# Shaping a minibinder against a nuclear transport factor 2 family protein

The target was a nuclear transport factor 2 family protein from Sphingobacterium.

Target sequence: MMFLLSASNSFGQIDTNLVYEKADNIIRLIENNKIDSLLISSTDSIRCLPCNEVGLKQYINSKIFFTQRLQEIFTPNLIARLKNAEKLIVEESEPYPSYVVFYKIFGRDEIAFGHEGATFGIWLRSNEKLKFTAIETIP

Starting binder sequence: MSEEFRADVDVEENEDTLELTVRIRESGEDGEVVIYRKQTIPIPPGDARVELSQDGNTFTLRVETEDGERTITMKVLEP

A model of the two together, with the target as the first chain:
Amino acid sequence: MMFLLSASNSFGQIDTNLVYEKADNIIRLIENNKIDSLLISSTDSIRCLPCNEVGLKQYINSKIFFTQRLQEIFTPNLIARLKNAEKLIVEESEPYPSYVVFYKIFGRDEIAFGHEGATFGIWLRSNEKLKFTAIETIP
Amino acid sequence: MSEEFRADVDVEENEDTLELTVRIRESGEDGEVVIYRKQTIPIPPGDARVELSQDGNTFTLRVETEDGERTITMKVLEP
């Protein structure tokens, strides 16, 4: 069997604007409470790191996450900050290959003592049509 | 040649876990932390080795334990 030499070519073809647009679309769907569209655009389970801090399971069925946890996490204040935030993309290999769009939701003068910065991460699976799969908050 | 970003890792070993704190920041004097990531990994008893390496904007974290090796790759893409 002939093996193809296309691995690095496949990586180098991703349009970062597509990744940014997908993350922003997820936030828009959340703001507008478009649950069916969120389910279609997401994996069956959502990894919710903020949920773990309050003793809930880290992985939550996506329908339960969107119907029961969205309002607690995505407050109007957070949505407003996400809409105005500077962003960057990090390609992560674990736990699944993903593009993470990190939103810088606090300015330097808003960072409390003992914190290095505050970002909000939207995880999109790189091998699964950029499906939304996780959120992450960083102190 | 100057890198746009640099990173460091702090490792704290607790009874049953390894707590890794990775900071990625802009290069230069007083560079701002742009990504702050903390990860807790359950480990078996015994020695663990943690290595952070950088190639351009790609950061590779290797964690070797008695049970095997984990590799975590983080690549900052241009805006």
């Amino acid at each position: 069997m002939m093996f193809l030499l296309s691995a690095s070519n496949s990586f180098g073809q991703i349009d970062t604007n597509l990744v940014y647009e997908k993350a922003d679309n997820i936030i828009r769907l959340i703001e507008n409470n478009k649950i069916d569209s969120l389910l279609i655009s997401s994996t069956d389970s959502i990894r919710c790191l903020p949920c773990n801090e309050v003793g809930l399971k880290q992985y939550i069925n996506s329908k339960i996450f969107f119907t029961q946890r969205l309002q607690e996490i995505f407050t109007p204040n957070l949505i407003a900050r996400l809409k105005n935030a500077e962003k960057l993309i990090v390609e992560e290999s674990e736990p699944y290959p993903s593009y993470v769009v990190f939103y810088k939701i606090f300015g330097r003068d808003e960072i409390a003592f003992g914190h290095e910065g505050a970002t909000f991460g939207i995880w999109l699976r790189s091998n699964e049509k950029l499906k939304f799969t996780a959120i992450e908050t960083i102190p | 040649m100057s890198e746009e970003f640099r990173a460091d890792v702090d490792v704290e070993e607790n009874e049953d876990t390894l707590e890794l704190t990775v900071r990625i920041r802009e290069s230069g004097e007083d560079g701002e932390v742009v990504i702050y990531r903390k990860q807790t990994i359950p480990i078996p008893p015994g020695d663990a080795r943690v290595e952070l390496s950088q190639d351009g904007n790609t950061f590779t974290l290797r964690v070797e334990t008695e049970d095997g090796e984990r590799t975590i790759t983080m690549k900052v893409l241009e805006p």

All structures and outcomes here came from calculation, and none from experiment.

## Binder strand 3 and the loop after strand 6

We began with E32R, on the binder's third strand, where Glu32 formed a salt bridge with the target's Arg108. The swap was predicted to be harmless, and the starting design remained our template, the best so far. The arginine lay against target Lys104 and hydrogen-bonded to the backbone of Phe106, while binder Glu26 paired with Lys104. Apparently the original bridge was replaceable.

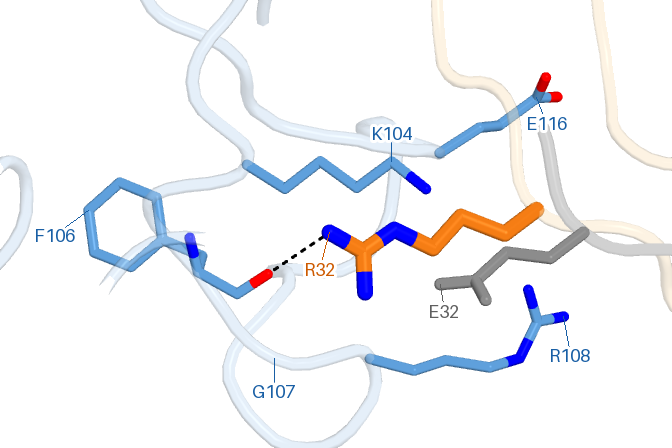
E32R near target Lys104, Phe106 and Arg108, with the old side chain in gray, the new one in orange and target residues in blue. The close-ups each come from a single predicted structure, whose polar contacts are dashed; the description keeps to bonds found in a majority of the models.

Round two combined E12P in strand 1, Y36R in strand 3 and G46K in a loop. Only Tyr36 had steady contacts, with target Glu116 and Ile138. Computed binding held level, so the template stayed. Arg36 retained Ile138, and the other two positions still made no lasting contact.

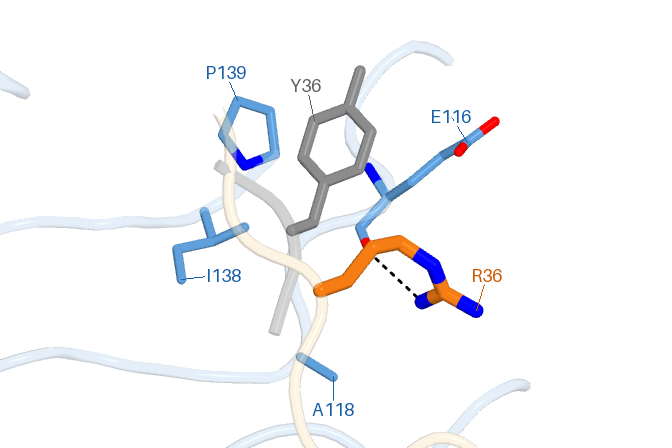
Y36R beside target Glu116, Ile138 and Pro139.

Next came L77A, in the loop following strand 6. Leu77 nestled against target Thr16, Ile89 and Tyr99, and its backbone hydrogen-bonded to that of Ile89. This variant was predicted to bind worse and was dropped. Alanine preserved the Ile89 contacts but could not reach Thr16 or Tyr99, which suggests that the patch needed a larger nonpolar side chain.

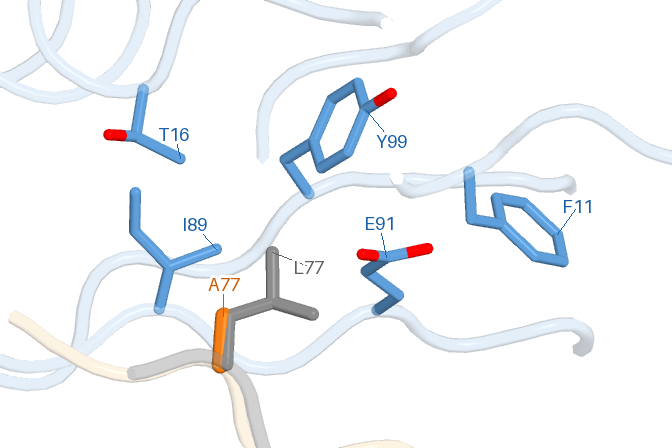
L77A among target Thr16, Ile89 and Tyr99.

Back on strand 3, R37P removed an arginine that paired with target Glu92 and leaned on Trp123. Computed binding went up, and this became the template. Pro37 settled against target Pro139, and nearby contacts rearranged: binder Val34, for instance, moved from target Leu88 to Glu116. A compact, rigid ring may have seated the strand better, even at the cost of a salt bridge.

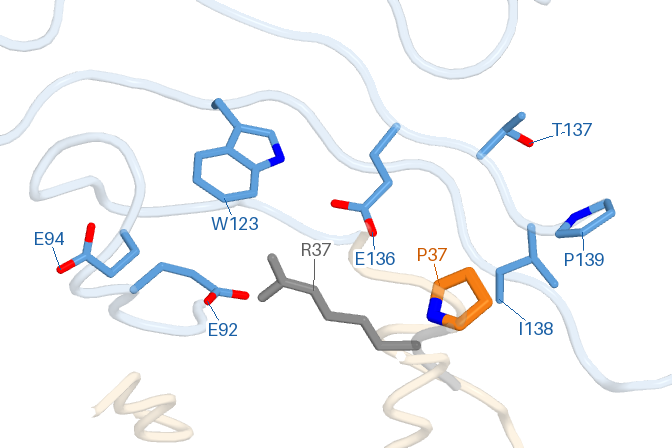
R37P with target Glu92, Trp123, Ile138 and Pro139.

Round five made three swaps on that strand: V34I, Y36R and P37R. Val34 had touched target Glu116 and Thr119, Tyr36 now rested on Glu92 and Phe102, and Pro37 on Pro139. The calculation disfavored the set, and we kept the template. Ile34 met target Leu88, Arg36 paired with Glu116, and Arg37 with Glu92 and Glu136. Those salt bridges evidently did not compensate. Losing the proline was a plausible cause, though it was not isolated here.

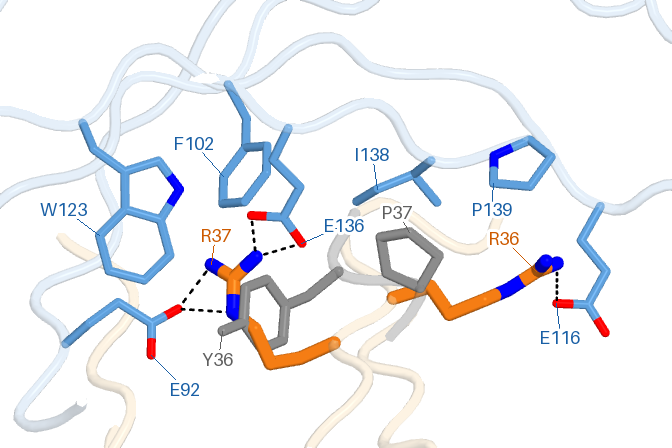
Y36R and P37R near target Glu92, Phe102, Glu116 and Glu136.

## Around target Glu116 and Glu94

In round six, R23E reversed a charge on binder strand 2, where Arg23 had a salt bridge to target Glu116. It was predicted to make no real difference and was not retained. Glu23 found no steady partner, so the bridge had probably contributed little. Exposed charges are often nearly as content in water.

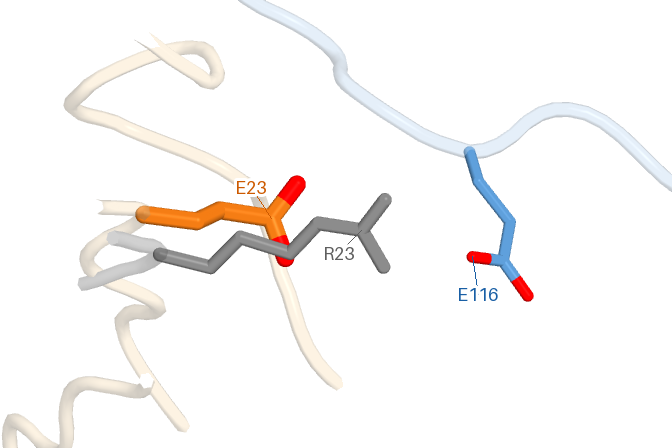
R23E opposite target Glu116.

V34S then replaced the binder valine that lay on target Glu116 and made a backbone hydrogen bond to Thr119. Again computed binding stayed about the same, as did the template. Serine only grazed Thr119, while binder Met74 picked up target Val90. The valine seemed dispensable.

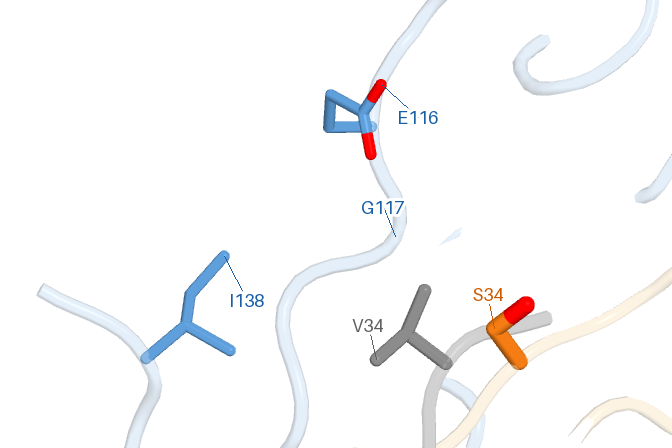
V34S near target Glu116, Gly117 and Ile138.

Further along strand 3, Q39W enlarged a glutamine that just brushed target Glu94. The calculation neither favored nor disfavored it, and we left it behind. The tryptophan spread over target Arg47, Glu92 and Pro95, but covering that largely charged surface apparently earned nothing overall.

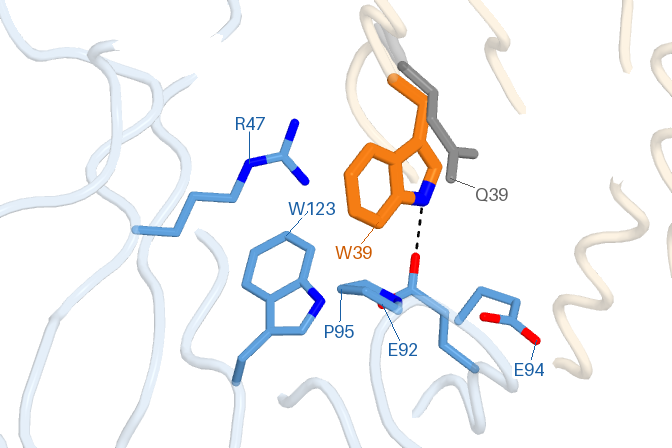
Q39W among target Arg47, Glu92, Glu94 and Pro95.

## Binder strands 2 and 3 and the C-terminal side

Round nine brought together G28R in strand 2 with I35V and Y36W in strand 3. Gly28 skimmed target Arg108; Ile35 contacted Leu88, Phe102 and Thr119; and Tyr36 lay on Glu92 and Phe102. The combination was predicted to bind better, and all three swaps entered the template.

The binder had shifted on the target. Trp36 now lay across target Glu86, Lys87, Leu88, Phe102 and Lys104, and Arg28 formed a salt bridge with Glu86. Val35 touched Glu116 and hydrogen-bonded through its backbone to Lys104, as Pro37 did to Thr119. A broad indole suits such a bed of nonpolar groups and long side chains, but no single swap could be credited.

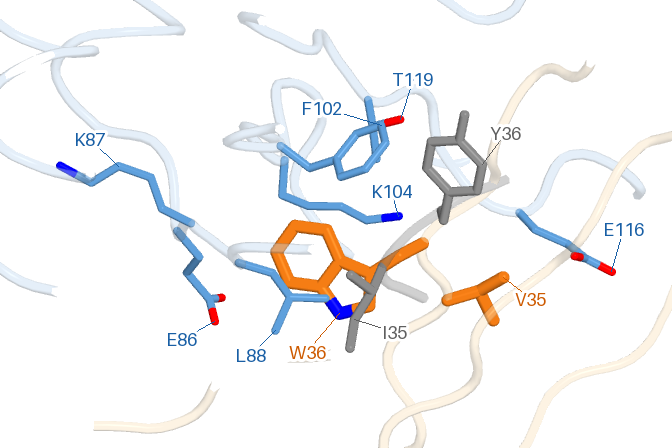
Y36W and I35V, with the old binder overlaid on the new pose, near target Glu86, Leu88, Phe102 and Lys104.

Near the binder's C-terminus, E78R changed a loop residue that had only glancing contact with target Gln13 and Thr16. It was predicted to be harmless, and the template was unchanged. Arg78 hardly reached Thr16, so its charge probably had little to act on.

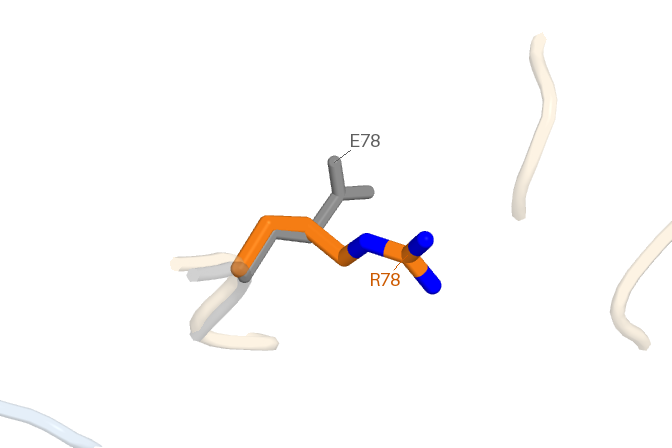
E78R, with no target residue close enough to be drawn.

Round eleven joined E32R and V34I with M74E in strand 6. Glu32 and Val34 lightly touched target Arg108 and Lys104, respectively, while Met74 sat against Val90 and Glu92. The trio was predicted to be very harmful and was discarded. No reliable binding arrangement emerged, leaving no new contacts to inspect. One suspect was Glu74, a negative charge introduced where methionine had faced a valine and a glutamate, but it was never tested alone.

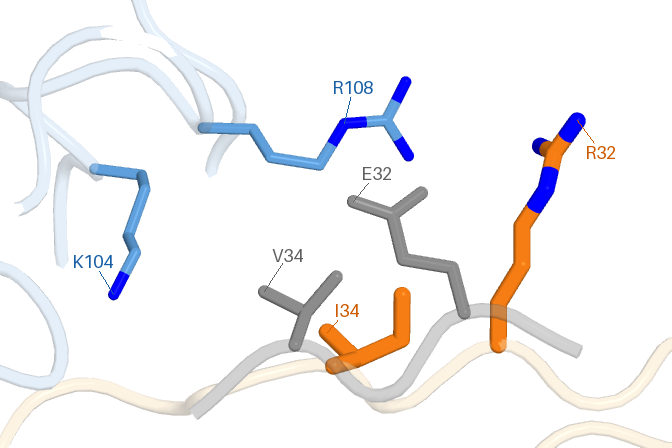
E32R and V34I, overlaid on the earlier design's pose, near target Lys104 and Arg108.

We then tried R23F, R28A and P37E. The two arginines had paired with target Glu116 and Glu86, respectively, and Pro37 had rested on Thr119 and Ile138. Computed binding went down, and the template stood. Phe23 and Ala28 had no steady contacts, and Glu37 landed close to target Glu92 and Glu136. Repulsion between like charges may have hurt, as may the lost bridges and proline.

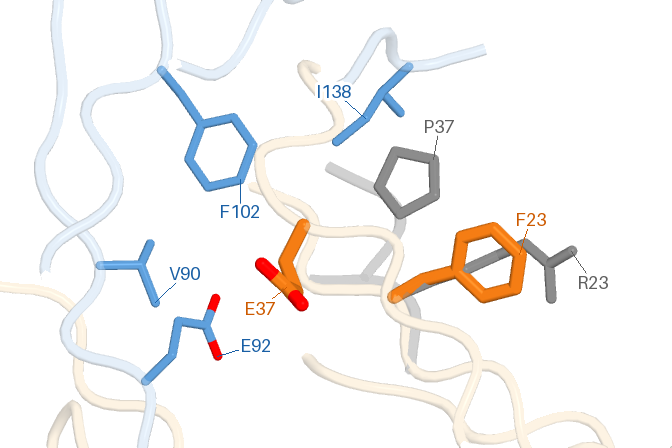
P37E and R23F, with the old binder overlaid on the new pose, and target Val90, Glu92, Phe102 and Ile138.

## The end of strand 3, near target Glu92 and Glu136

Round thirteen was Q39F. In this template, Gln39 touched target Leu49, Glu136 and Ile138, with a backbone hydrogen bond to Glu136. The swap was disfavored by the calculation and set aside. Phenylalanine made only faint contact with target Glu92 and Ile138, so the likely cost was the lost packing and hydrogen bond. Tryptophan had been tolerated here, but before the binder shifted, when the glutamine had little to lose.

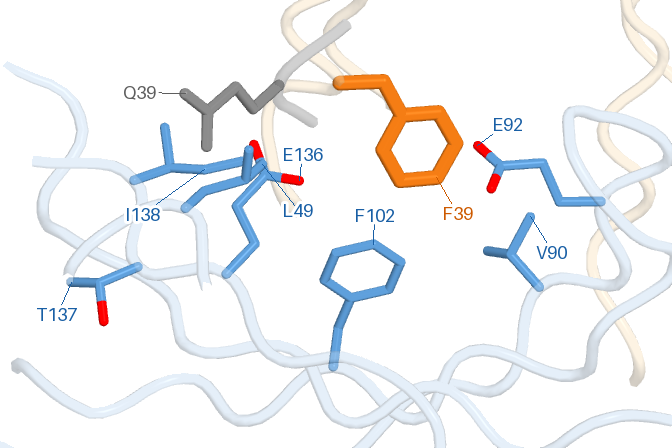
Q39F near target Leu49, Glu92, Glu136 and Ile138.

Next door, K38V replaced a lysine that leaned on target Phe102 and formed salt bridges with Glu92 and Glu136. It was predicted to be helpful, and we carried it into the template. Val38 kept just the Phe102 contact, while binder Pro37 gained target Gly117 and Pro139. Valine favors strands and is easier to bury than lysine, which may have outweighed the lost bridges and a new approach of binder Asp10 to target Glu116.

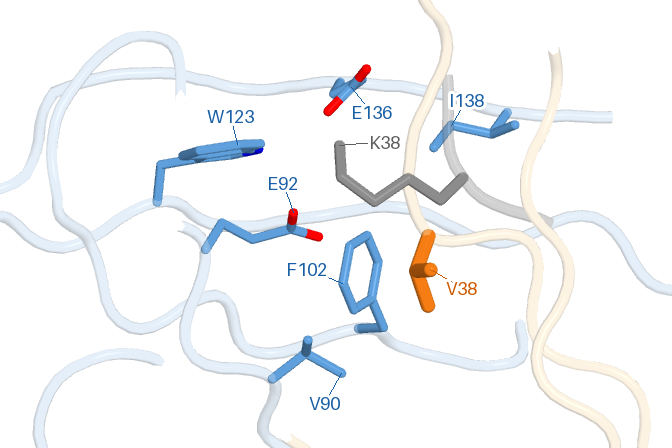
K38V with target Glu92, Phe102 and Glu136.

Round fifteen combined R28G, P37R and M74A. Arg28 had paired with target Glu86; Pro37 fitted against Gly117, Thr119, Ile138 and Pro139; and Met74 grazed Val90, Glu91 and Glu92. The variant was predicted to bind far worse, so the template survived. The binder moved, Gly28 lost contact, and Ala74 scarcely touched the target. Arg37 paired with target Glu136, but binder Val35 lost its bond to Lys104 and Trp36 its contact with Glu86. The set seemed to unseat strand 3, though the blame could not be divided.

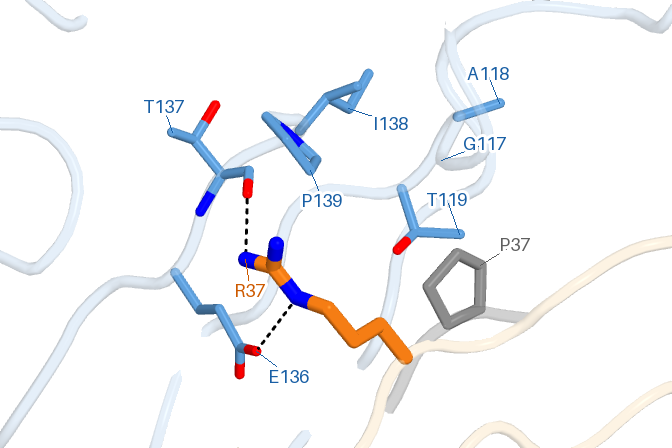
P37R beside target Gly117, Thr119, Glu136, Ile138 and Pro139.

## Along binder strands 3 and 6

V33T added a hydroxyl early in strand 3, where Val33 only brushed target Arg108. Computed binding was essentially unchanged, and we kept the valine. Thr33 made no steady contact, consistent with a position at the rim of the interface.

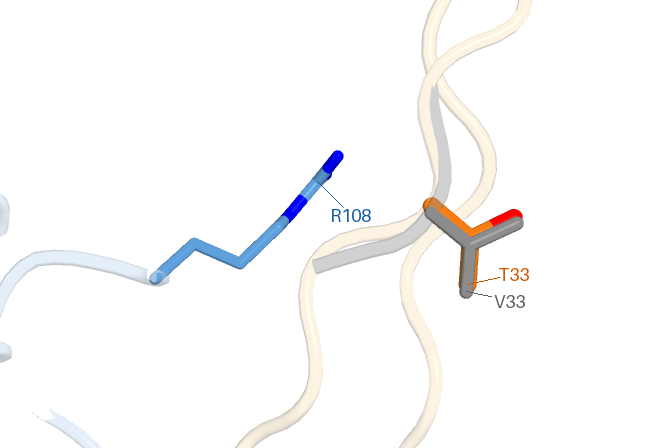
V33T near target Arg108.

On strand 6, K75I changed a residue whose backbone hydrogen-bonded to that of target Glu91. This one was predicted to be harmful and went no further. Isoleucine kept the bond and added packing against Glu91, but binder Thr73 lost a hydrogen bond to target Ser93, and Pro37 lost Gly117. Perhaps lysine better suited the acidic neighbor, although it had shown no salt bridge; the contacts did not settle the matter.

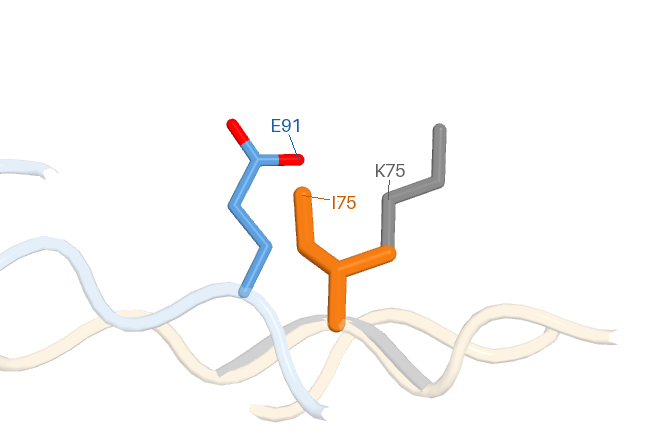
K75I beside target Glu91.

Round eighteen was Q39K. By now binder Gln39 hydrogen-bonded to target Glu92 and the backbone of Glu94. The swap was predicted to be harmless, with no gain to displace the template. Lys39 kept the Glu94 bond and made a salt bridge with Glu92, apparently an even trade between polar side chains.

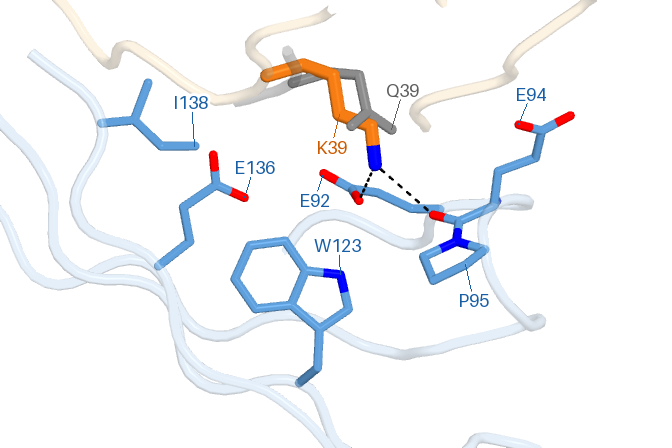
Q39K near target Glu92, Glu94 and Glu136.

## The whole interface

The best design came from round fourteen and carried G28R, I35V, Y36W, R37P and K38V. It was predicted to bind far better than the start, with a confidently modelled interface.

Final binder sequence: MSEEFRADVDVEENEDTLELTVRIRESREDGEVVVWPVQTIPIPPGDARVELSQDGNTFTLRVETEDGERTITMKVLEP

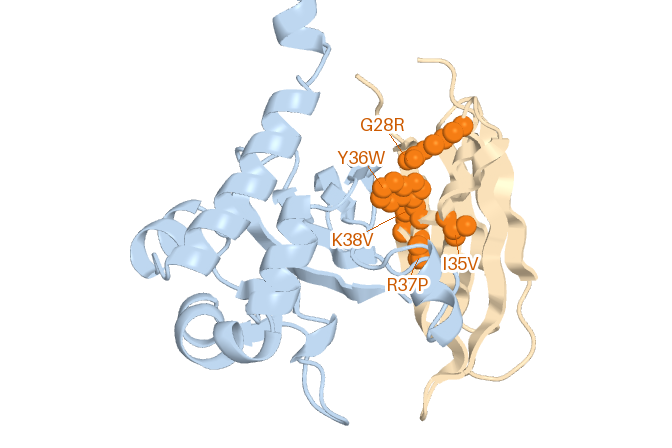
The final complex, with the target in pale blue, the binder in pale orange and side chains that differ from the start as orange spheres.

So what did this target want? The predictions favored a largely nonpolar stretch on binder strand 3: a compact proline at 37 against target Gly117, Thr119, Ile138 and Pro139, and a small valine at 38 on Phe102. They also favored, as a group, a broad aromatic at 36 over target Leu88, Phe102 and Lys104, valine at 35, and arginine at 28 facing Glu86.

On the other side, binder residues 73, 75 and 77 made backbone hydrogen bonds with target Ser93, Glu91 and Ile89. The calculation preferred lysine to isoleucine at 75, and leucine's bulk at 77 against target Thr16, Ile89 and Tyr99. In the final pose, position 39 suited a hydrogen-bonding glutamine or lysine, while positions 23, 32, 33, 34 and 78 each tolerated a lone swap.

The predictions argued against a charge at 37, alanine at 77 and phenylalanine at 39. They also suggested caution with Met74, which was replaced in both of the steepest declines, always alongside other swaps. Above all, the target's many glutamates invited salt bridges, yet both lone swaps that raised computed binding exchanged a bridging residue for a small nonpolar one.